The target was an ANTAR domain-containing protein from Amycolatopsis thailandensis, possibly just one domain of it.

Target sequence: MHRPDPSGLIEQAKGMIMLMCTCDAEQAFAALREVSRHTQVTLHDVADVIVASGTRTVLTTVDEDTARRIRREVRLRIFGAFEK

Starting minibinder sequence: MSLAAISAKVDALLRSRGGRPISVDELVEIIFDLFEVVAGGLFSEEEKAEMRRIARKRLSKKSPKQRDEFLREQLENNASLINALEAMREAAR

This is the structural model for those sequences.
């Protein structure tokens, strides 16, 4: 089974963030880049964690500890953006 | 709720509105139907309730025209995600 290319997985994660944050595509992509930068994990692996965690599919390349850090960063951006 | 049911609900809504923009309540319902399918596993019920409240507040600030545009964008981006998820679930069987 062919795996989607990196840009396809990133597009999937972007769509999920648009739902989670009720934001536009540009804002969602910026959020992905921020999480990638803060966790020091590639954009592809960040996207992989988000998609797998939301859909309960098996992660392919990211260890458990790193996945937890990514999920924490995503939560902080969702809820921290609305702290006012 | 299934992807087919969500798609049918959205199609029916888009046809029935007769030029009327989508209401905030209608939009929140669709967004969270999609959210539950694609991201429901990430969050507790308490977190989901808070996220729903935040989403309603944000969407209420959009003009009716902006809400219609937002829905279209969500459908376009999430249609691709939903198709990919179905393919992955089939492969994992």
């Amino acid at each position: 089974m062919h795996r989607p290319d990196p840009s396809g997985l990133i597009e999937q994660a972007k769509g999920m963030i648009m739902l989670m944050c009720t934001c536009d595509a540009e804002q969602a992509f910026a959020a992905l880049r921020e999480v990638s930068r803060h966790t020091q994990v590639t954009l592809h692996d960040v996207a992989d964690v988000i998609v797998a965690s939301g859909t309960r599919t098996v992660l392919t390349t990211v260890d458990e500890d790193t996945a937890r850090r990514i999920r924490r960063e995503v939560r902080l951006r969702i809820f921290g953006a609305f702290e006012k | 709720m299934s992807l087919a049911a969500i798609s049918a609900k959205v199609d029916a809504l888009l046809r029935s509105r007769g030029g009327r923009p989508i209401s905030v309540d209608e939009l929140v319902e669709i967004i969270f139907d999609l959210f539950e399918v694609v991201a429901g596993g990430l969050f507790s019920e308490e977190e989901k309730a808070e996220m729903r409240r935040i989403a309603r507040k944000r969407l209420s600030k959009k003009s009716p025209k902006q809400r219609d545009e937002f829905l279209r964008e969500q459908l376009e981006n999430n249609a691709s995600l939903i198709n990919a998820l179905e393919a992955m679930r089939e492969a994992a069987r």

All structures, and every rise or fall in binding, were computer predictions that no experiment confirmed.

## Mutant 1: G41D

G41D put an aspartate in the binder's loop between helices 2 and 3, and the mutant ranked better than the starting design, becoming the incumbent. Like the glycine, the aspartate only grazed target R56. Elsewhere, binder V38, I54 and M88 gained contacts with target L19, F79 and T55, respectively. A negative charge near the arginine or a less flexible loop may have helped, but the local contact alone did not explain the gain.

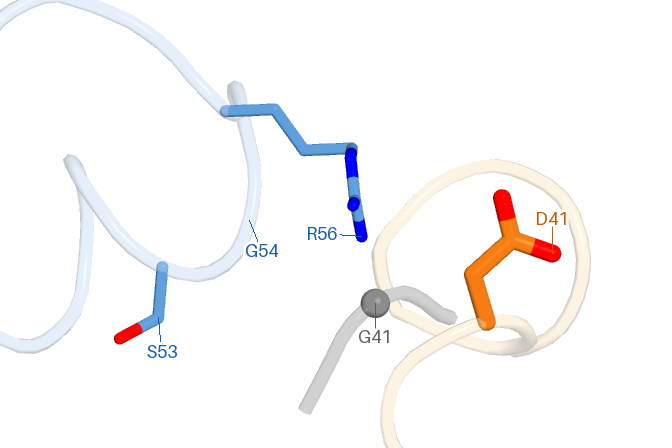
G41D, with the old side chain in gray, the new one in orange, and target S53, G54 and R56 in blue. Each close-up shows one of several predicted models, with close polar atoms joined by dashes; some don't hold up in repeat predictions, and the text doesn't count them.

## Mutant 2: V10I

V10I, in binder helix 1, left the ranking essentially unchanged and was not kept. Neither side chain made lasting contact with the target, so the extra carbon had no obvious partner there. A new contact between binder A84 and target Q12 brought no evident benefit.

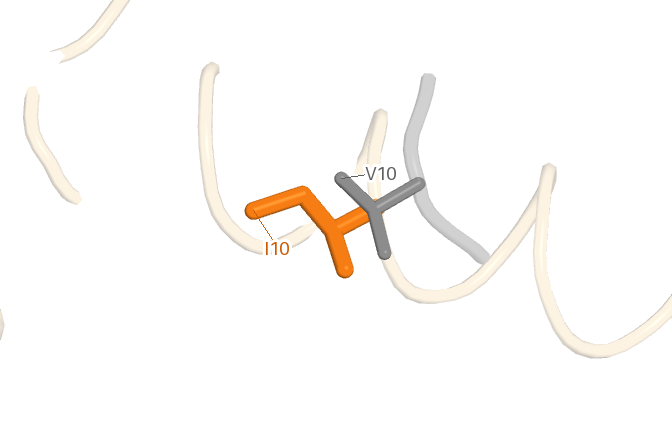
V10I, with no target residue near enough to be drawn.

## Mutant 3: E47L

E47L, in binder helix 3, caused a large predicted loss. The glutamate had formed a salt bridge with target R75 while resting against target F79. Leucine cannot supply that charge pairing, which was a likely cause. However, the mutant could not be placed reliably on the target, so its contacts were unknown.

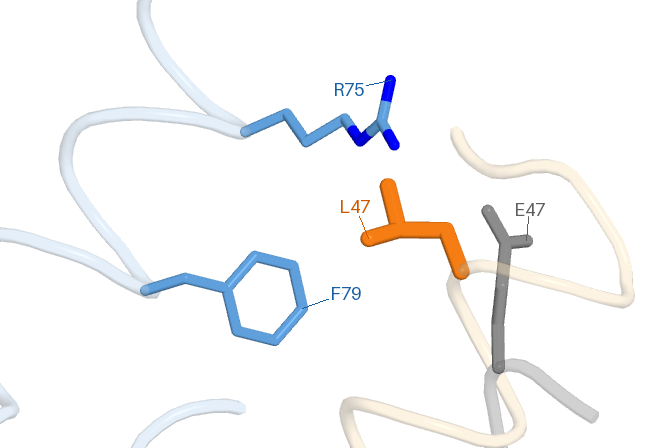
E47L beside target R75 and F79.

## Mutant 4: F35Y/M88V

F35Y/M88V, in binder helices 2 and 4, ranked worse. The tyrosine kept the phenylalanine's contact with target M20 and added target L19, while the valine gave up the methionine's contact with target T55 and only brushed target P4. A hydroxyl on a hydrophobic patch or the shorter reach of valine could have been responsible, but the two were not tested separately.

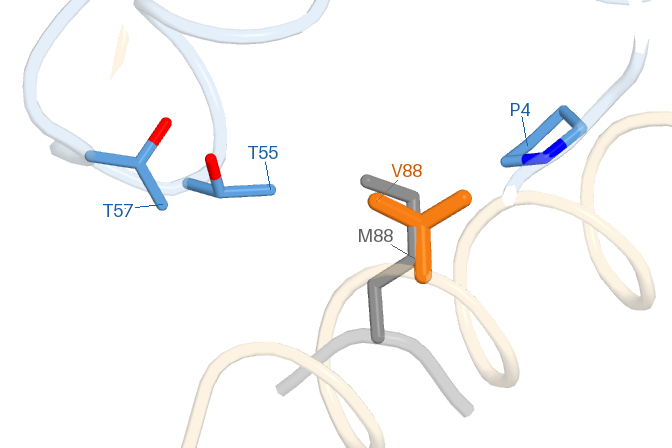
M88V with target P4, T55 and T57.

## Mutant 5: F35L/L42M

With F35L/L42M, the modelled interaction got stronger, and both mutations joined G41D in the incumbent. In helix 2, binder L35 still lay against target M20. In the loop, binder L42 had touched target S53, whereas the methionine also reached target M20 and G54 and made a backbone hydrogen bond to target R75.

Some contacts disappeared, including binder V38 with target L19 and binder M88 with target T55. The longer, more flexible methionine plausibly fitted this surface better, although neither mutation could be credited alone.

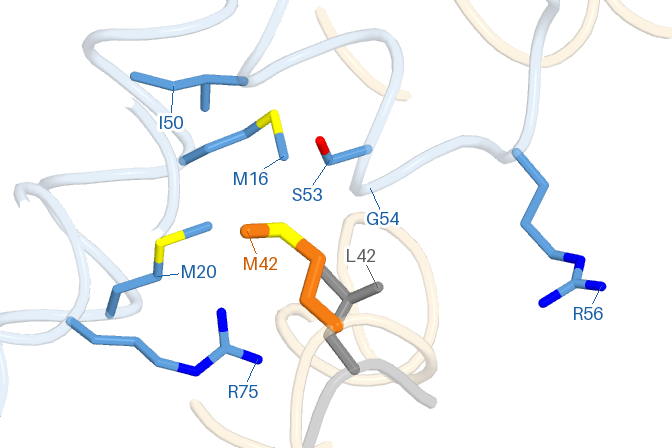
L42M among target residues including M20, S53, G54 and R75.

## Mutant 6: A55V

A55V, in binder helix 3, weakened the modelled interaction. Both residues sat against target T22, but with valine present, binder L59 no longer did. Binder M42 also lost target G54, and binder Q74 lost its hydrogen bond to the backbone of target M18. The branched side chain was probably too bulky for such a close approach.

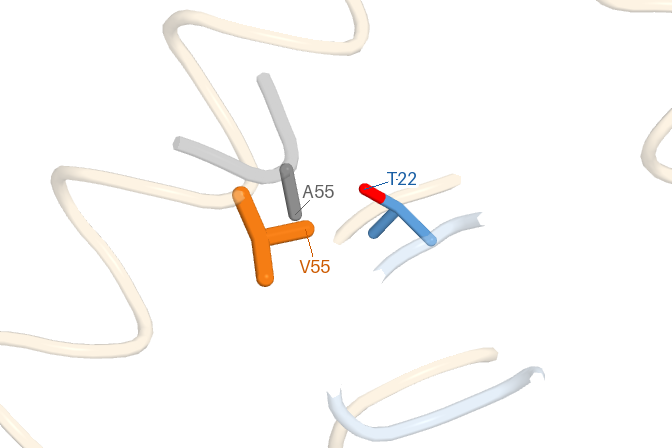
A55V next to target T22.

## Mutant 7: M88W

M88W, in binder helix 4, ranked about level with the incumbent, which stayed. The methionine had touched target P4, while the tryptophan found no stable partner, and binder V38 lost contact with target M16. The methionine's contact therefore seemed to contribute little in this design.

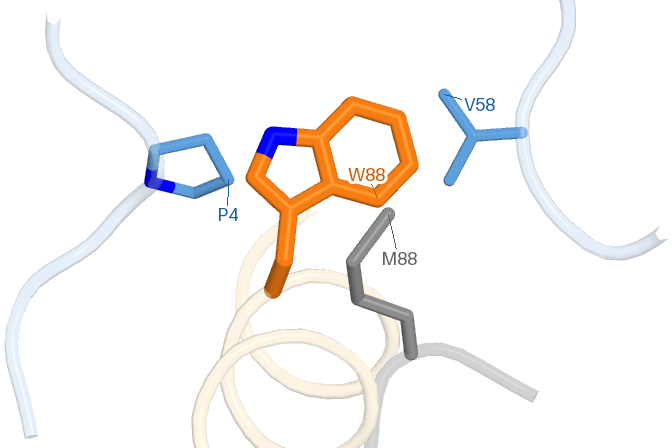
M88W near target P4 and V58, with the old binder overlaid on the new pose.

## Mutant 8: A39L/R58H

A predicted loss followed A39L/R58H. In the binder's loop, leucine pressed against target M16 and M20, which alanine had only skimmed, while binder L35 and M42 both lost M20. In helix 3, the arginine had touched target T22 and hydrogen-bonded to the backbone of target C21; histidine bonded to T22 instead. Crowding around M20, the missing backbone bond, or both may have been costly.

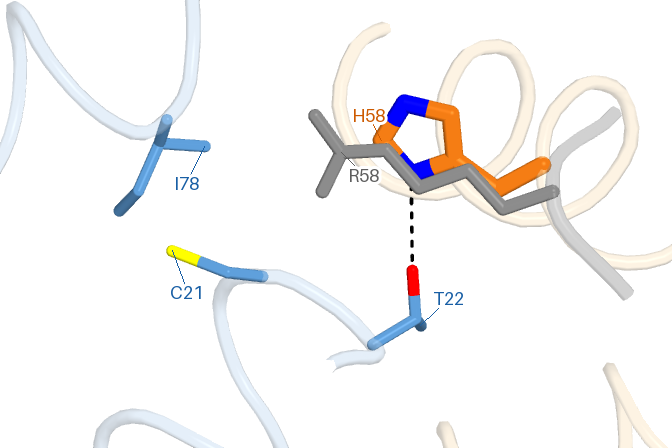
R58H with target C21, T22 and I78.

## Mutant 9: L85H

L85H, in binder helix 4, made no appreciable difference to the ranking and was set aside. Histidine rested on target T55 as leucine had, although binder M42 lost contact with target M20. Threonine has both a methyl and a hydroxyl, which may explain why it accepted either a hydrophobic or a more polar neighbor.

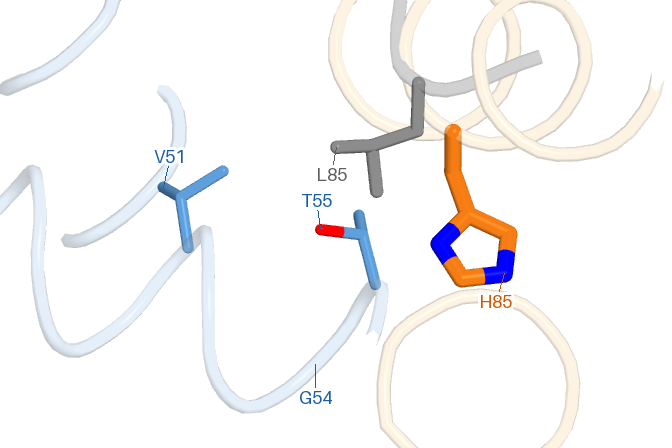
L85H near target V51, G54 and T55.

## Mutant 10: A55S

A55S was roughly neutral in the predictions, so alanine stayed. Serine kept the contact with target T22 and added a hydrogen bond to it, while binder Q74 lost its bond to the backbone of target M18. Together with A55V, this suggested that small size mattered more than polarity at this helix 3 position. A new hydrogen bond need not pay off, since its partners must first give up bonds to water.

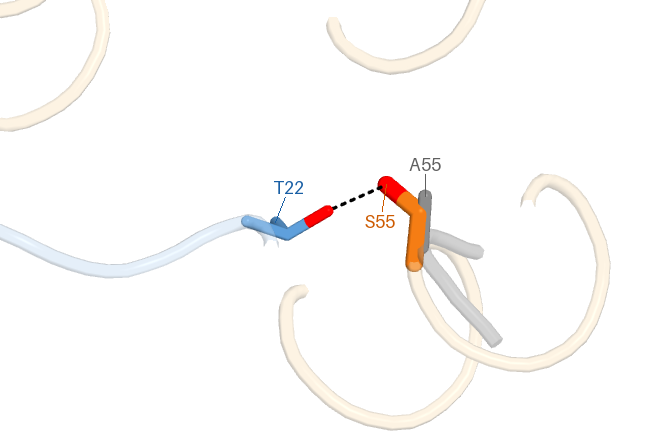
A55S beside target T22.

## Mutant 11: E47I/N77F

The E47I/N77F mutant ranked worse. In binder helix 4, phenylalanine spread over target E11, K14, G15, M18 and A25, where asparagine had touched only M18. In helix 3, isoleucine kept target F79 but lost the salt bridge to target R75, and the links from binder M42 and F43 to that arginine went too. Given E47L, the missing charge was the likelier cause, though the effect of N77F alone remained unknown.

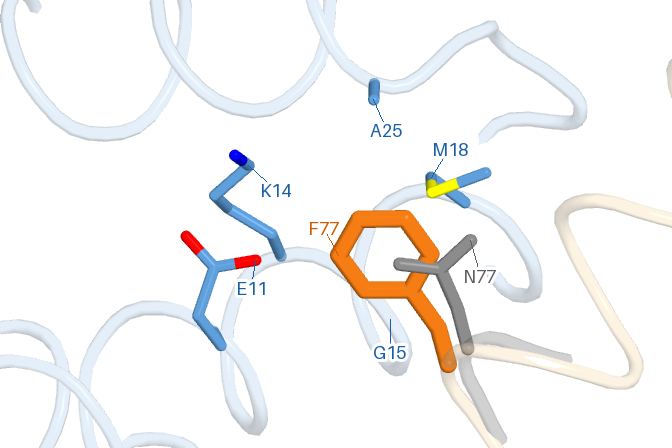
N77F with target E11, K14, G15, M18 and A25.

## Mutant 12: M51V

M51V, in binder helix 3, made the modelled interaction much weaker. Methionine had spanned target M20, I78 and F79, but valine reached only F79. Binder F43 traded target R75 for F79, and binder I54 picked up target F82. The short, branched valine probably left this hydrophobic patch underfilled, and it is also less suited to a helix.

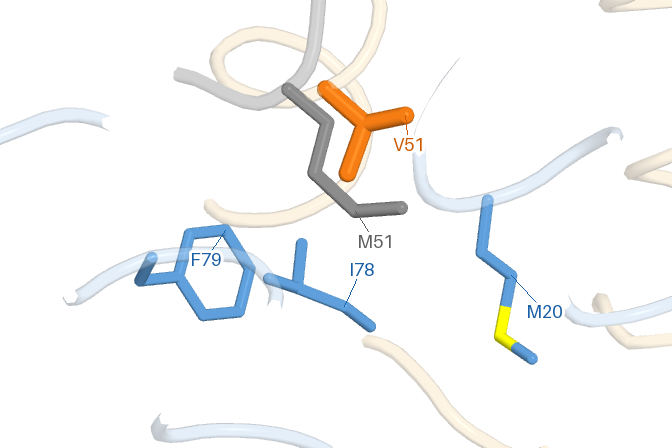
M51V facing target M20, I78 and F79.

## Mutant 13: L59W

L59W, further along binder helix 3, gave a predicted loss. Tryptophan touched target T22 as leucine had, but binder A55 lost that residue, and binder F70 moved from target T22 and C23 to M18 and L19. The large ring appeared to keep its own contact by displacing its neighbors from the target's loop.

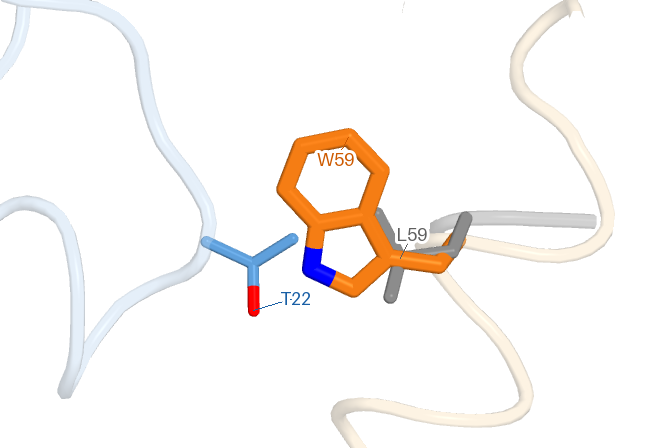
L59W next to target T22.

## Mutant 14: L59I

With L59I, the ranking held about steady and the incumbent remained. Isoleucine preserved the contact with target T22, and no other contacts shifted. Set against tryptophan, it suggested that binder position 59 tolerated a change of shape more readily than a large increase in volume.

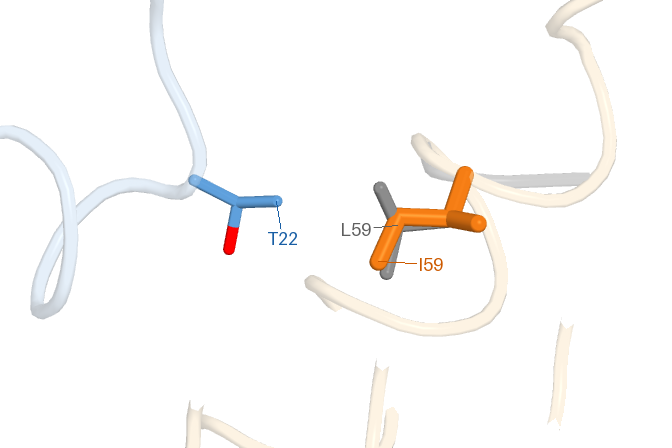
L59I alongside target T22.

## Mutant 15: D41S

D41S, in the binder's loop, brought no clear predicted gain or loss, and aspartate was retained. In this incumbent, the aspartate lay against target R56 and formed a salt bridge with it; serine kept the contact and offered a hydrogen bond. The earlier advantage over glycine thus seemed not to require a negative charge, and a small polar side chain may have sufficed.

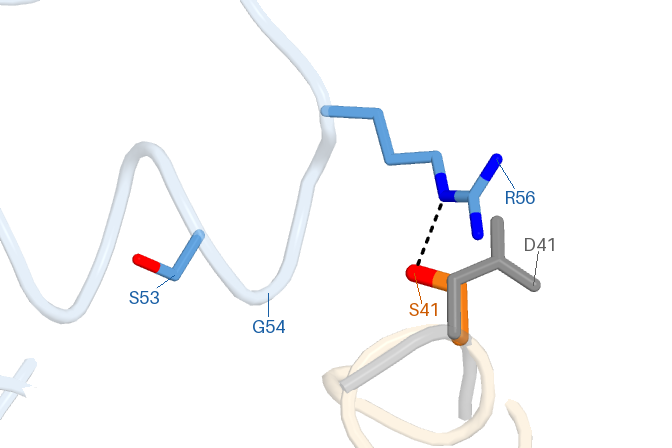
D41S with target S53, G54 and R56.

## Mutant 16: N77A

N77A, in binder helix 4, produced a predicted gain and was carried into the incumbent. Alanine kept the asparagine's contact with target M18. Elsewhere, binder V38 formed a hydrogen bond with target T55, backbone to backbone, and binder L85 and M88 reached target T57, while binder Q74 lost its bond to the backbone of target M18. A smaller, helix-favoring residue may have let the binder settle more closely against the target's T55 to T57 stretch.

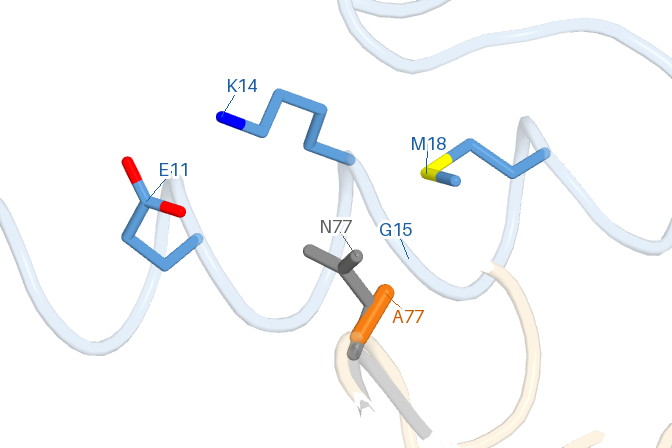
N77A near target E11, K14, G15 and M18.

## Mutant 17: A39V

A39V, in the binder's loop, ranked worse than the new incumbent. Valine kept the alanine's contact with target G54 and added target M20, but binder L35 lost M20. The backbone bond between binder V38 and target T55 also vanished, as did the contact of binder L85 with target T57. As in the mutant carrying A39L, extra bulk seemed to disturb neighbors that already fitted.

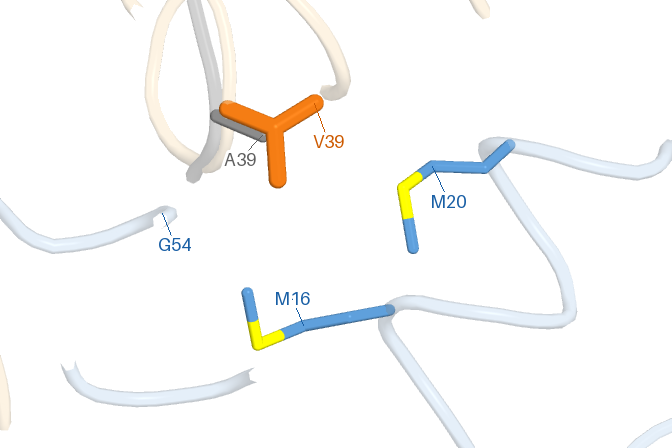
A39V among target M16, M20 and G54.

## Mutant 18: F70Y/R89W

F70Y/R89W, both in binder helix 4, ranked far worse. Tyrosine kept the phenylalanine's contacts with target T22 and C23 and added hydrogen bonds to the target backbone at M18 and C23. Tryptophan lost the arginine's bond to the backbone of target T55 and made no lasting contact. Binder V38 also lost its bond to T55, and binder L85 lost target T57. Loosening around T55 was a plausible cause, but the tyrosine could not be ruled out.

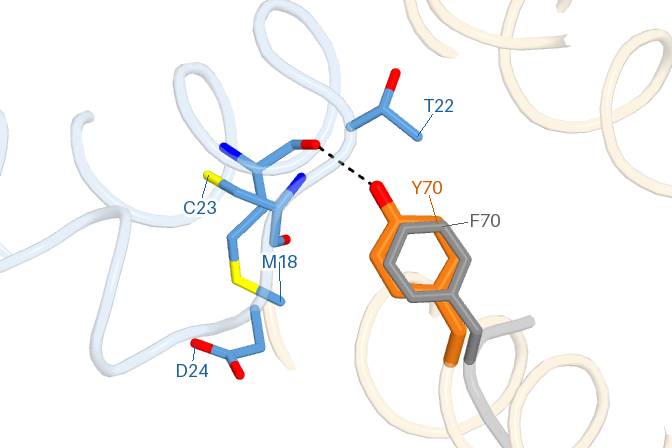
F70Y with target M18, T22, C23 and D24.

## Mutant 19: E47F

E47F, in binder helix 3, led to a large predicted loss. Phenylalanine lay against target R75, I78 and F79, but could not form the glutamate's salt bridge with R75. Binder R58 and L59 also lost contact with target T22. Every mutant with a hydrophobic residue at position 47 had ranked worse, suggesting that extra packing could not replace the charge pair.

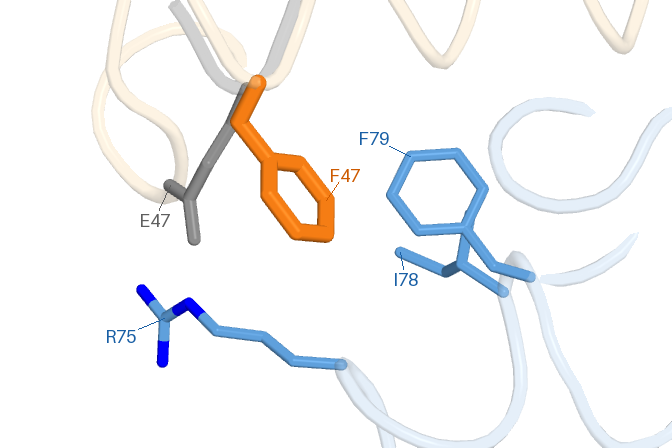
E47F beside target R75, I78 and F79.

## The final design and the target's preferences

The best design overall was mutant 16, carrying F35L/G41D/L42M/N77A. It ranked far better than the starting design, and its interface was predicted with confidence.

Final sequence: MSLAAISAKVDALLRSRGGRPISVDELVEIIFDLLEVVAGDMFSEEEKAEMRRIARKRLSKKSPKQRDEFLREQLEANASLINALEAMREAAR

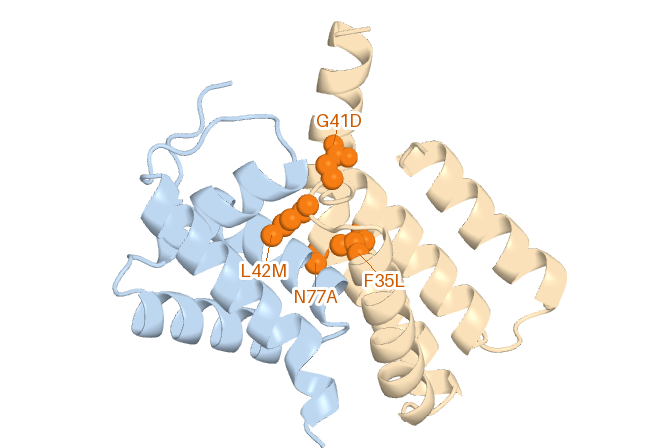
The whole final complex, with the target in pale blue, the binder in pale orange, and the F35L/G41D/L42M/N77A side chains as orange spheres.

The predictions favored a binder that covered the target's hydrophobic patch of M16, L19, M20, I78 and F79 with well-fitted nonpolar side chains. Binder L34, L35, V38, M42, F43, M51, I54 and L81 supplied that cover, and the long methionine at position 51 was much preferred to valine. At the edge of the patch, the clearest preference was for binder E47 opposite target R75. Binder position 41 accepted either aspartate or serine beside target R56.

Small residues were favored where the chains seemed to approach closely: alanine at binder positions 39 and 77, and alanine or serine at 55. Target T22 was suited by leucine or isoleucine at binder position 59, with binder F70 alongside. Binder R58, Q74, N78 and R89 hydrogen-bonded to the target's backbone, although their individual contributions were not isolated. Binder positions 10, 85 and 88 tolerated the single mutations tried.

The predictions argued against making binder position 47 hydrophobic, shortening 51, or adding bulk at 39, 55 or 59. A side chain that gained contacts often did so while its neighbors lost theirs, so the favored designs were those in which the interface fitted as a whole.